# Fitting a minibinder to a Mor family protein

A leucine on a loop, beside a largely nonpolar helical surface, marks this site on the Mor transcription activator family protein from Morganella morganii. All structures and binding effects described here are computed, not measured.

Target sequence: MTDLEKVEHLLPDTLRQIAALTGYPATLKLIDAFGGTTFTFVKGLHPAGLKRLEQLSCIVGRDAAVALSAHFAGTEVYIPNAAAAMREMRNRNFITDVTSLCSRGYSRRQAVRELCPRYGFSDRIGWKLLTSVSGGGCGAVPVQSGLF

Starting binder: DDDSEKALRIFDLYVELLERRLRRIEERSEEEGGSKKFKKEAVKTLTSMEKFFRDLYESFMEVVGSDKEVSKEGRRKYRALMKKMEKLRKKYQ

Modelled complex:
Amino acid sequence: MTDLEKVEHLLPDTLRQIAALTGYPATLKLIDAFGGTTFTFVKGLHPAGLKRLEQLSCIVGRDAAVALSAHFAGTEVYIPNAAAAMREMRNRNFITDVTSLCSRGYSRRQAVRELCPRYGFSDRIGWKLLTSVSGGGCGAVPVQSGLF
Amino acid sequence: DDDSEKALRIFDLYVELLERRLRRIEERSEEEGGSKKFKKEAVKTLTSMEKFFRDLYESFMEVVGSDKEVSKEGRRKYRALMKKMEKLRKKYQ
Repeated sequence: MTDLEKVEHLLPDTLRQIAALTGYPATLKLIDAFGGTTFTFVKGLHPAGLKRLEQLSCIVGRDAAVALSAHFAGTEVYIPNAAAAMREMRNRNFITDVTSLCSRGYSRRQAVRELCPRYGFSDRIGWKLLTSVSGGGCGAVPVQSGLF
Repeated sequence: DDDSEKALRIFDLYVELLERRLRRIEERSEEEGGSKKFKKEAVKTLTSMEKFFRDLYESFMEVVGSDKEVSKEGRRKYRALMKKMEKLRKKYQ
């Protein structure tokens, strides 16, 4: 399964900085929860600040929440939605899932029919992705072009 | 009390974070051989960490100052970690 690290070259600089602080799993959760919005990192340990930090901790995990709050204390930070990176990650995961189903005996047609609804796109888009990357349905895994 | 216990839990997480950062600075010191560039960056980083932790401790004590056991535990951790950071900063100055 393609993770956010494999598409880091598509991330805005802000999100690469955040990933360096917290790791990519926590960064993905931050994007999922707050992408396209501005998040205010409170300063201090007063009750209102603790509640805010606890809310963040529930989403990204305690270690990540503390690292972000220590770094960004008292500031407002725009969280990019990272549409290009998220789209590429989704596309690679779809291709991987098709390959996995085919290795388990599914035809490409069956895999596309099952997976496209779960990914939220049409069969036409699913076939386009398969044709553009591998040329052969259940074929080889894509190579990361920006990370040699 | 409840607010004091929550504040101590979070204070402890910040202490753990700062201790990890100190360990990484020491590891980089071994890798970079004490270069002038490394020392300058290390002092800048440690100075920022000390300021952050001092501000954090002040906020912590405003919340927990009336809780004898929590404030005692926090003060002990604050003093120990500040001493470590100051010692390491002076090493690179």

That leucine is target Leu45. Binder Ile10 and Phe11 reach it from helix 1, and binder Leu56 and Phe60 from helix 2, while binder Ser59 hydrogen-bonds to its backbone. Each mutant is made from and compared with the working design, the best so far, which is initially the starting binder. All substitutions are in the binder.

## 1. Lys6→Leu

Problem: Does predicted binding survive Lys6→Leu intact?

Solution: Yes, it is about the same. On helix 1, lysine grazes target Leu50 and Glu54, whereas leucine rests against Leu50. Binder Asp3 also gains contact with target Pro47. Losses may offset this: binder Asp55 gives up its salt bridge to target Lys43, and binder Val63 its contact with target His46. Lysine stays.

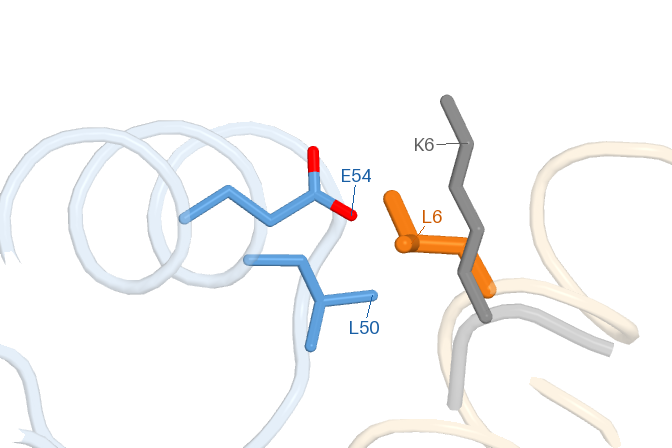
Lys6→Leu beside target Leu50 and Glu54, with the old side chain gray, the new one orange and target residues blue. Throughout, dashed lines are the polar contacts of just the one model drawn; only those that persist from model to model count as bonds in the text.

## 2. Arg21→Met

Problem: Briefly, what does Arg21→Met do to binding?

Solution: It impairs predicted binding. This helix 1 arginine only brushes target Ala67, and the mutant cannot be placed reliably, so the contacts leave the loss unexplained. Arginine stays.

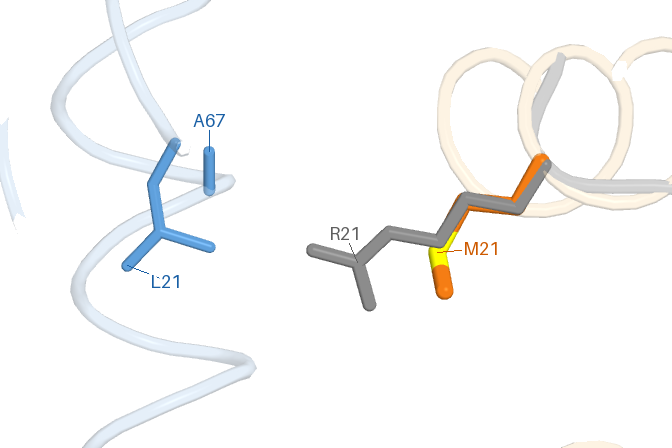
Arg21→Met, overlaid on the earlier pose, near target Leu21 and Ala67.

## 3. Phe52→Val

Problem: Would Phe52→Val count as affinity-maturing?

Solution: No, it erodes predicted affinity and is dropped. The phenylalanine on helix 2 lies against target Ala70. The mutant's pose is uncertain, but valine may be too short to reach that small side chain.

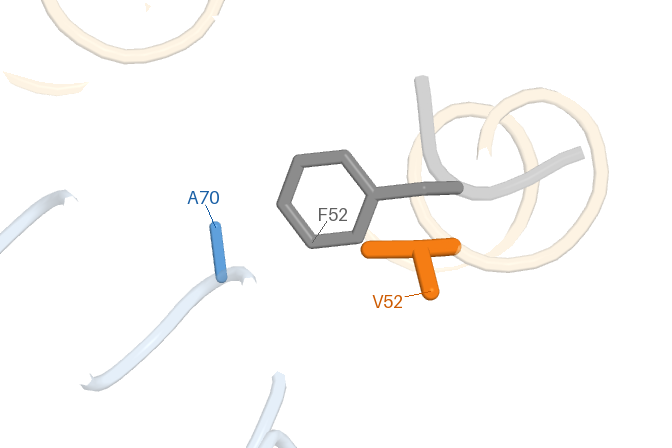
Phe52→Val beside target Ala70.

## 4. Tyr14→Leu

Problem: Would Tyr14→Leu bind less well than the working design?

Solution: Yes, it is predicted to bind less well, so tyrosine stays. The tyrosine on helix 1 covers target Val66 and Ala70. No dependable pose emerges with leucine, suggesting that hydrophobicity alone cannot replace the broad, flat ring.

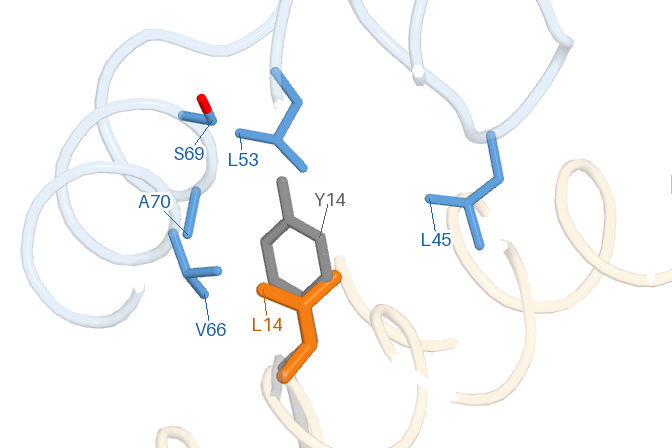
Tyr14→Leu, overlaid on the earlier pose, near target Val66 and Ala70.

## 5. Phe60→Ser

Problem: What is the predicted binding consequence of Phe60→Ser?

Solution: Decline. Phenylalanine presses against target Leu45, and small, polar serine would probably leave that leucine partly uncovered, although the mutant's placement is unclear. Phenylalanine stays.

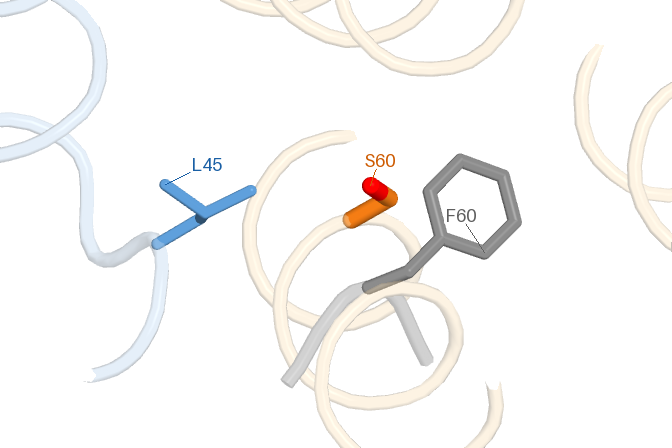
Phe60→Ser beside target Leu45.

## 6. Tyr14→Phe

Problem: Does modelled binding survive Tyr14→Phe intact?

Solution: Yes, essentially intact. Phenylalanine keeps the contacts with target Val66 and Ala70 and adds target Leu53 and Ser69. Given the leucine result, the ring seems to matter more than the hydroxyl. With no clear gain, tyrosine stays.

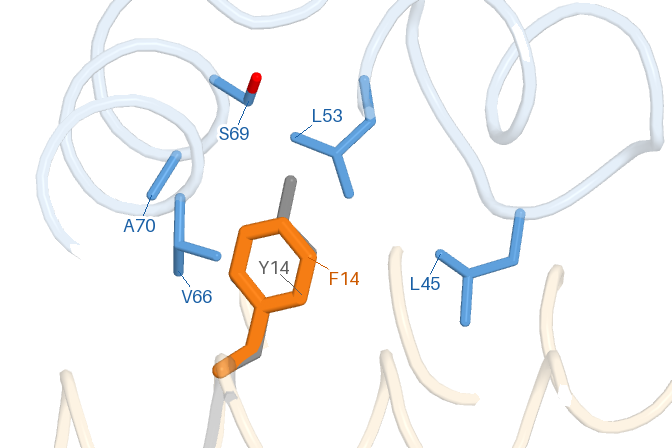
Tyr14→Phe among target Leu53, Val66, Ser69 and Ala70.

## 7. Tyr14→Arg

Problem: In short, how does Tyr14→Arg affect binding?

Solution: It impairs computed binding and is discarded. No trustworthy pose results, plausibly because a flexible, charged side chain suits nonpolar target Val66 and Ala70 less well than the ring does.

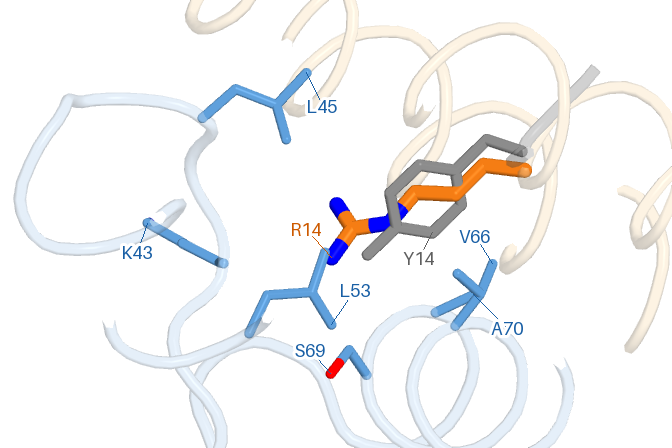
Tyr14→Arg with target Lys43, Val66 and Ala70.

## 8. Phe11→Ile/Leu17→Arg/Phe60→Leu

Problem: Would Phe11→Ile/Leu17→Arg/Phe60→Leu mature affinity?

Solution: No, predicted affinity erodes, and the set is dropped. Both phenylalanines touch target Leu45, while binder Leu17 on helix 1 meets target Val66 and Ala67. Smaller side chains or the added charge could be responsible, but the pose is uncertain and no substitution is tested alone.

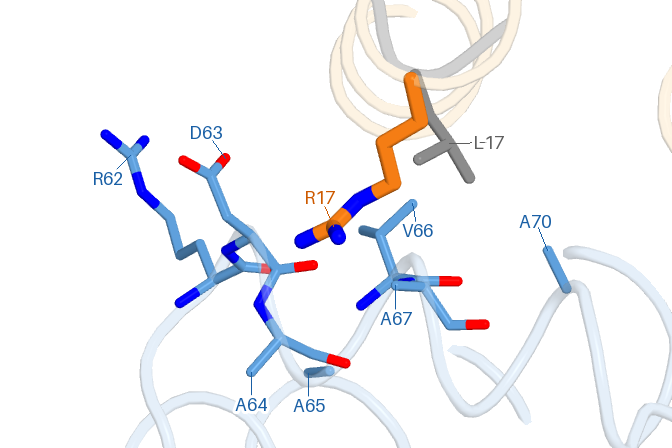
Leu17→Arg, overlaid on the earlier pose, near target Asp63, Val66 and Ala67.

## 9. Phe11→Glu/Leu13→Ile/Leu56→Met

Problem: Would Phe11→Glu/Leu13→Ile/Leu56→Met bind less well than the working design?

Solution: Yes, weaker binding is expected, and nothing carries forward. Binder Phe11 and Leu56 flank target Leu45, and binder Leu13 on helix 1 lies along target Arg62 and Val66. The new contacts are unresolved. Burying glutamate beside a leucine could be costly, though the other substitutions may contribute.

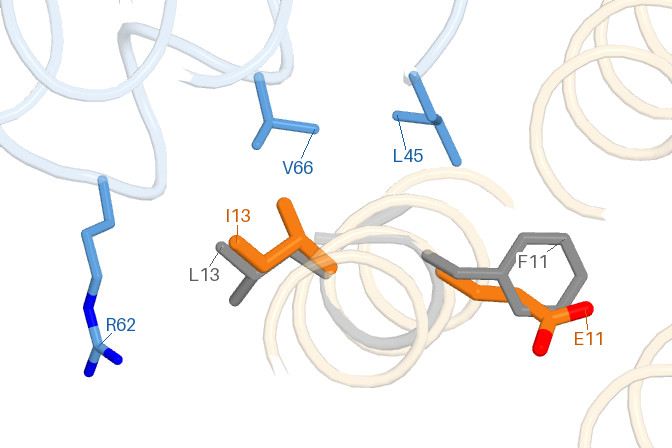
Phe11→Glu/Leu13→Ile, overlaid on the earlier pose, with target Leu45, Arg62 and Val66.

## 10. Tyr14→His/Asp55→Glu/Glu62→Gln

Problem: Which word describes the predicted binding effect of Tyr14→His/Asp55→Glu/Glu62→Gln?

Solution: Decline. Histidine offers target Val66 and Ala70 a smaller, more polar ring. On helix 2, binder Asp55 pairs with target Lys43, and binder Glu62 hydrogen-bonds to target His46. Any of these interactions might suffer; the mutant has no reliable pose and is set aside.

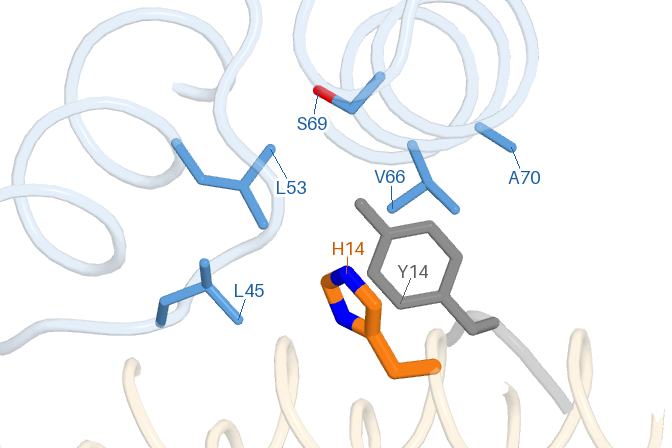
Tyr14→His near target Leu53, Val66 and Ala70.

## 11. Arg20→Leu/Phe52→Asn/Val63→Thr

Problem: Does predicted binding survive Arg20→Leu/Phe52→Asn/Val63→Thr intact?

Solution: No, it weakens, and the working design stands. Binder Arg20 on helix 1 skims target Asp63, while binder Phe52 and Val63 on helix 2 meet target Ala70 and His46 respectively. The mutant's placement is doubtful. Losing the ring is a plausible cause, given Phe52→Val, but is not isolated here.

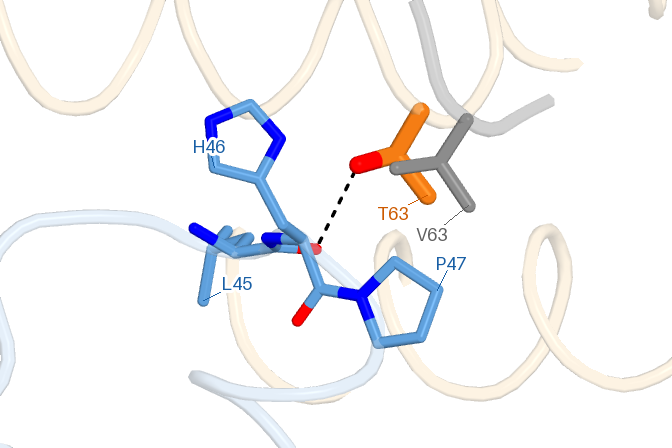
Val63→Thr beside target Leu45, His46 and Pro47.

## 12. Lys6→Pro/Tyr14→Phe/Ser59→Thr

Problem: Briefly, what does Lys6→Pro/Tyr14→Phe/Ser59→Thr do to binding?

Solution: It impairs predicted binding and is not kept. Tyr14→Phe is tolerated alone, which points toward its companions. Proline may distort helix 1, and threonine may crowd the spot where serine meets target Gly44 and the Leu45 backbone. No firm pose settles the matter.

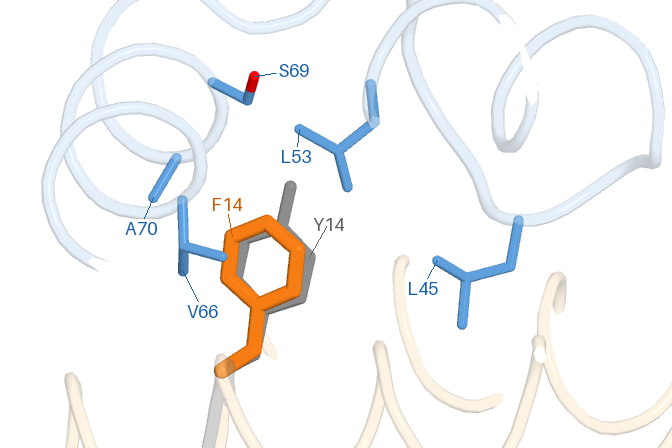
Tyr14→Phe, overlaid on the earlier pose, near target Val66 and Ala70.

## 13. Glu41→Arg/Thr45→Val/Val63→Thr

Problem: Would Glu41→Arg/Thr45→Val/Val63→Thr count as affinity-maturing?

Solution: Yes, predicted affinity rises greatly, and this becomes the working design. Where binder Val63 leans on target His46, threonine instead hydrogen-bonds to the backbone of target Leu45, offering a hydroxyl in a similar shape. Binder Ala7 also gains contact with target Leu50.

Binder positions 41 and 45, on helix 2, make no lasting target contact before or after, but might influence the fold. Credit belongs to the whole set, especially as Val63→Thr also appears in the weaker mutant 11.

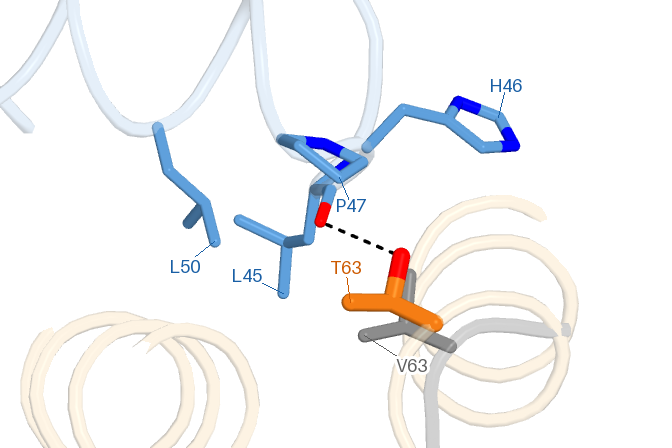
Val63→Thr with target Leu45, His46, Pro47 and Leu50.

## 14. Leu17→His

Problem: Would Leu17→His bind less well than the working design?

Solution: No, it is predicted to bind better, and is kept. In the working design leucine touches only target Val66; histidine spans Val66 and Ala67, perhaps because its flat ring fits these small side chains. Binder Lys6 and Tyr14 gain contact with target Leu50 and Ser69 respectively. The gain comes despite binder Ala7 leaving target Leu50 and binder Lys51 nearing the like-charged target Lys43.

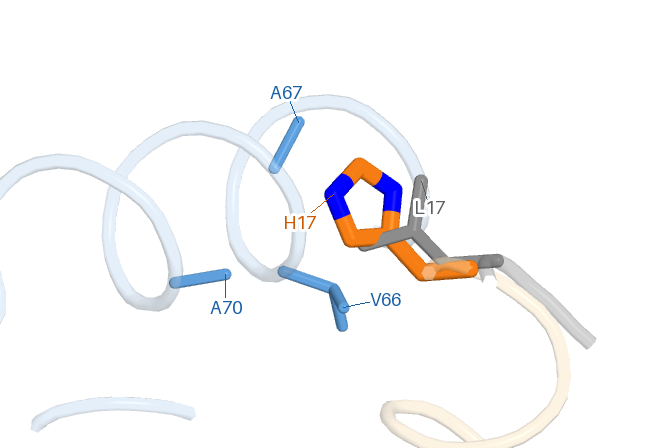
Leu17→His beside target Val66, Ala67 and Ala70.

## 15. Leu56→Tyr

Problem: What is the predicted binding consequence of Leu56→Tyr?

Solution: Decline, and a steep one. Leucine nestles against target Leu45, whereas the mutant finds no convincing pose. Tyrosine is probably too bulky so close to the target loop. Leucine stays.

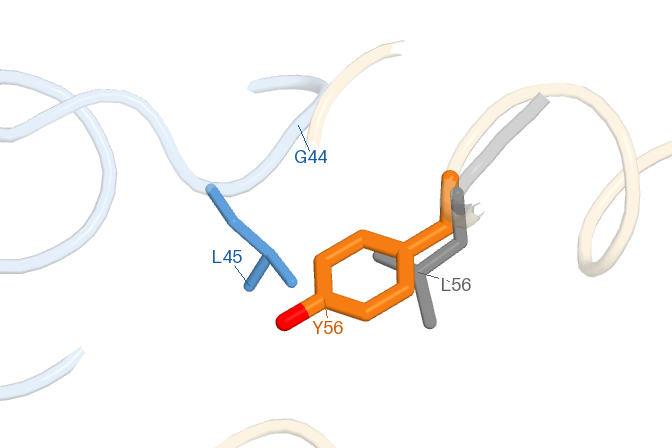
Leu56→Tyr, overlaid on the earlier pose, beside target Gly44 and Leu45.

## 16. Ile10→Tyr

Problem: Does modelled binding survive Ile10→Tyr intact?

Solution: Yes, and it improves, so tyrosine joins the working design. Isoleucine touches target Leu45, Leu50 and Leu53. Tyrosine lies against target Leu53 and Glu54 and hydrogen-bonds to target Glu54 and Ser57. A ring tipped with a hydroxyl seems suited to this border between nonpolar and polar surface.

Elsewhere, binder Asp3, Ala7 and Ser59 gain contact with target Pro47, Leu50 and His46 respectively. Binder Lys6 loses a salt bridge to target Glu54, but binder Lys51 no longer sits close to target Lys43.

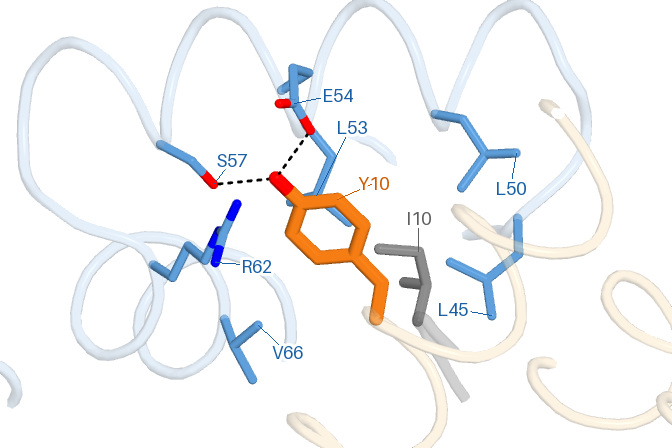
Ile10→Tyr among target Leu45, Leu50, Leu53, Glu54 and Ser57.

## 17. Asp55→Asn

Problem: In short, how does Asp55→Asn affect binding?

Solution: No appreciable effect is predicted. Aspartate now only grazes target Lys43, and neutral asparagine makes no consistent contact, so the charge appears to contribute little here. Aspartate stays.

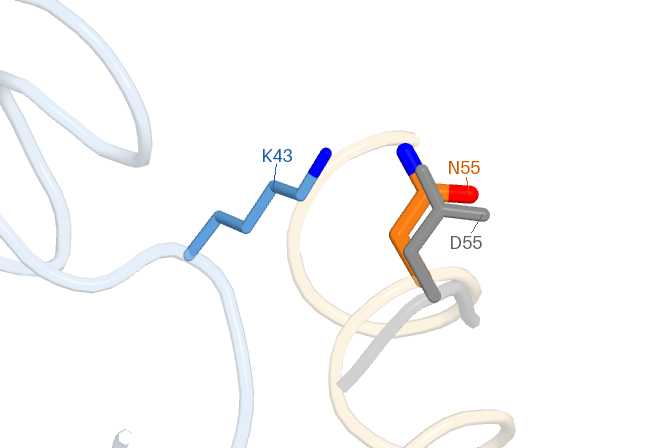
Asp55→Asn near target Lys43.

## What this target wants from a binder

The best design is mutant 16, carrying Ile10→Tyr/Leu17→His/Glu41→Arg/Thr45→Val/Val63→Thr. It is predicted to bind far better than the starting binder, with a confidently modelled interface.

Final sequence: DDDSEKALRYFDLYVEHLERRLRRIEERSEEEGGSKKFKKRAVKVLTSMEKFFRDLYESFMETVGSDKEVSKEGRRKYRALMKKMEKLRKKYQ

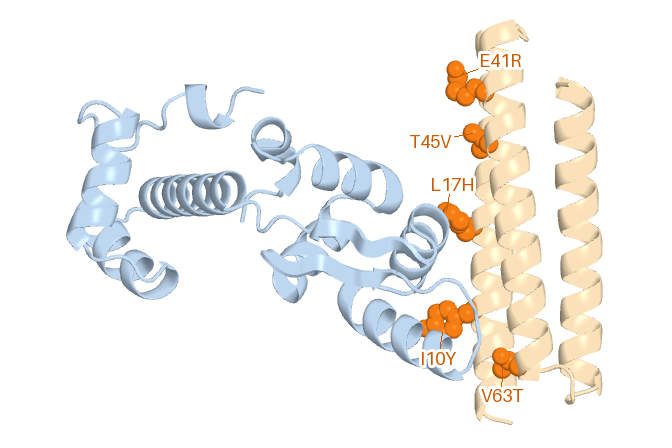
The final complex, with the target pale blue, the binder pale orange and side chains that differ from the start as orange spheres.

Around target Leu45, the predictions favor nonpolar cover from binder Phe11, Leu56 and Phe60, with small hydroxyl-bearing residues at binder positions 59 and 63 bonding to its backbone. Binder Glu62 adds a hydrogen bond to target His46.

Against the target helices, they favor rings on the binder: Tyr10 to reach target Glu54 and Ser57, tyrosine or phenylalanine at position 14 over target Val66 and Ala70, His17 across target Val66 and Ala67, and Phe52 against target Ala70 and the loop residue Ala73.

They disfavor leucine or arginine at binder position 14, small replacements for binder Phe52 or Phe60, methionine in place of binder Arg21, and especially a bulky tyrosine at binder position 56.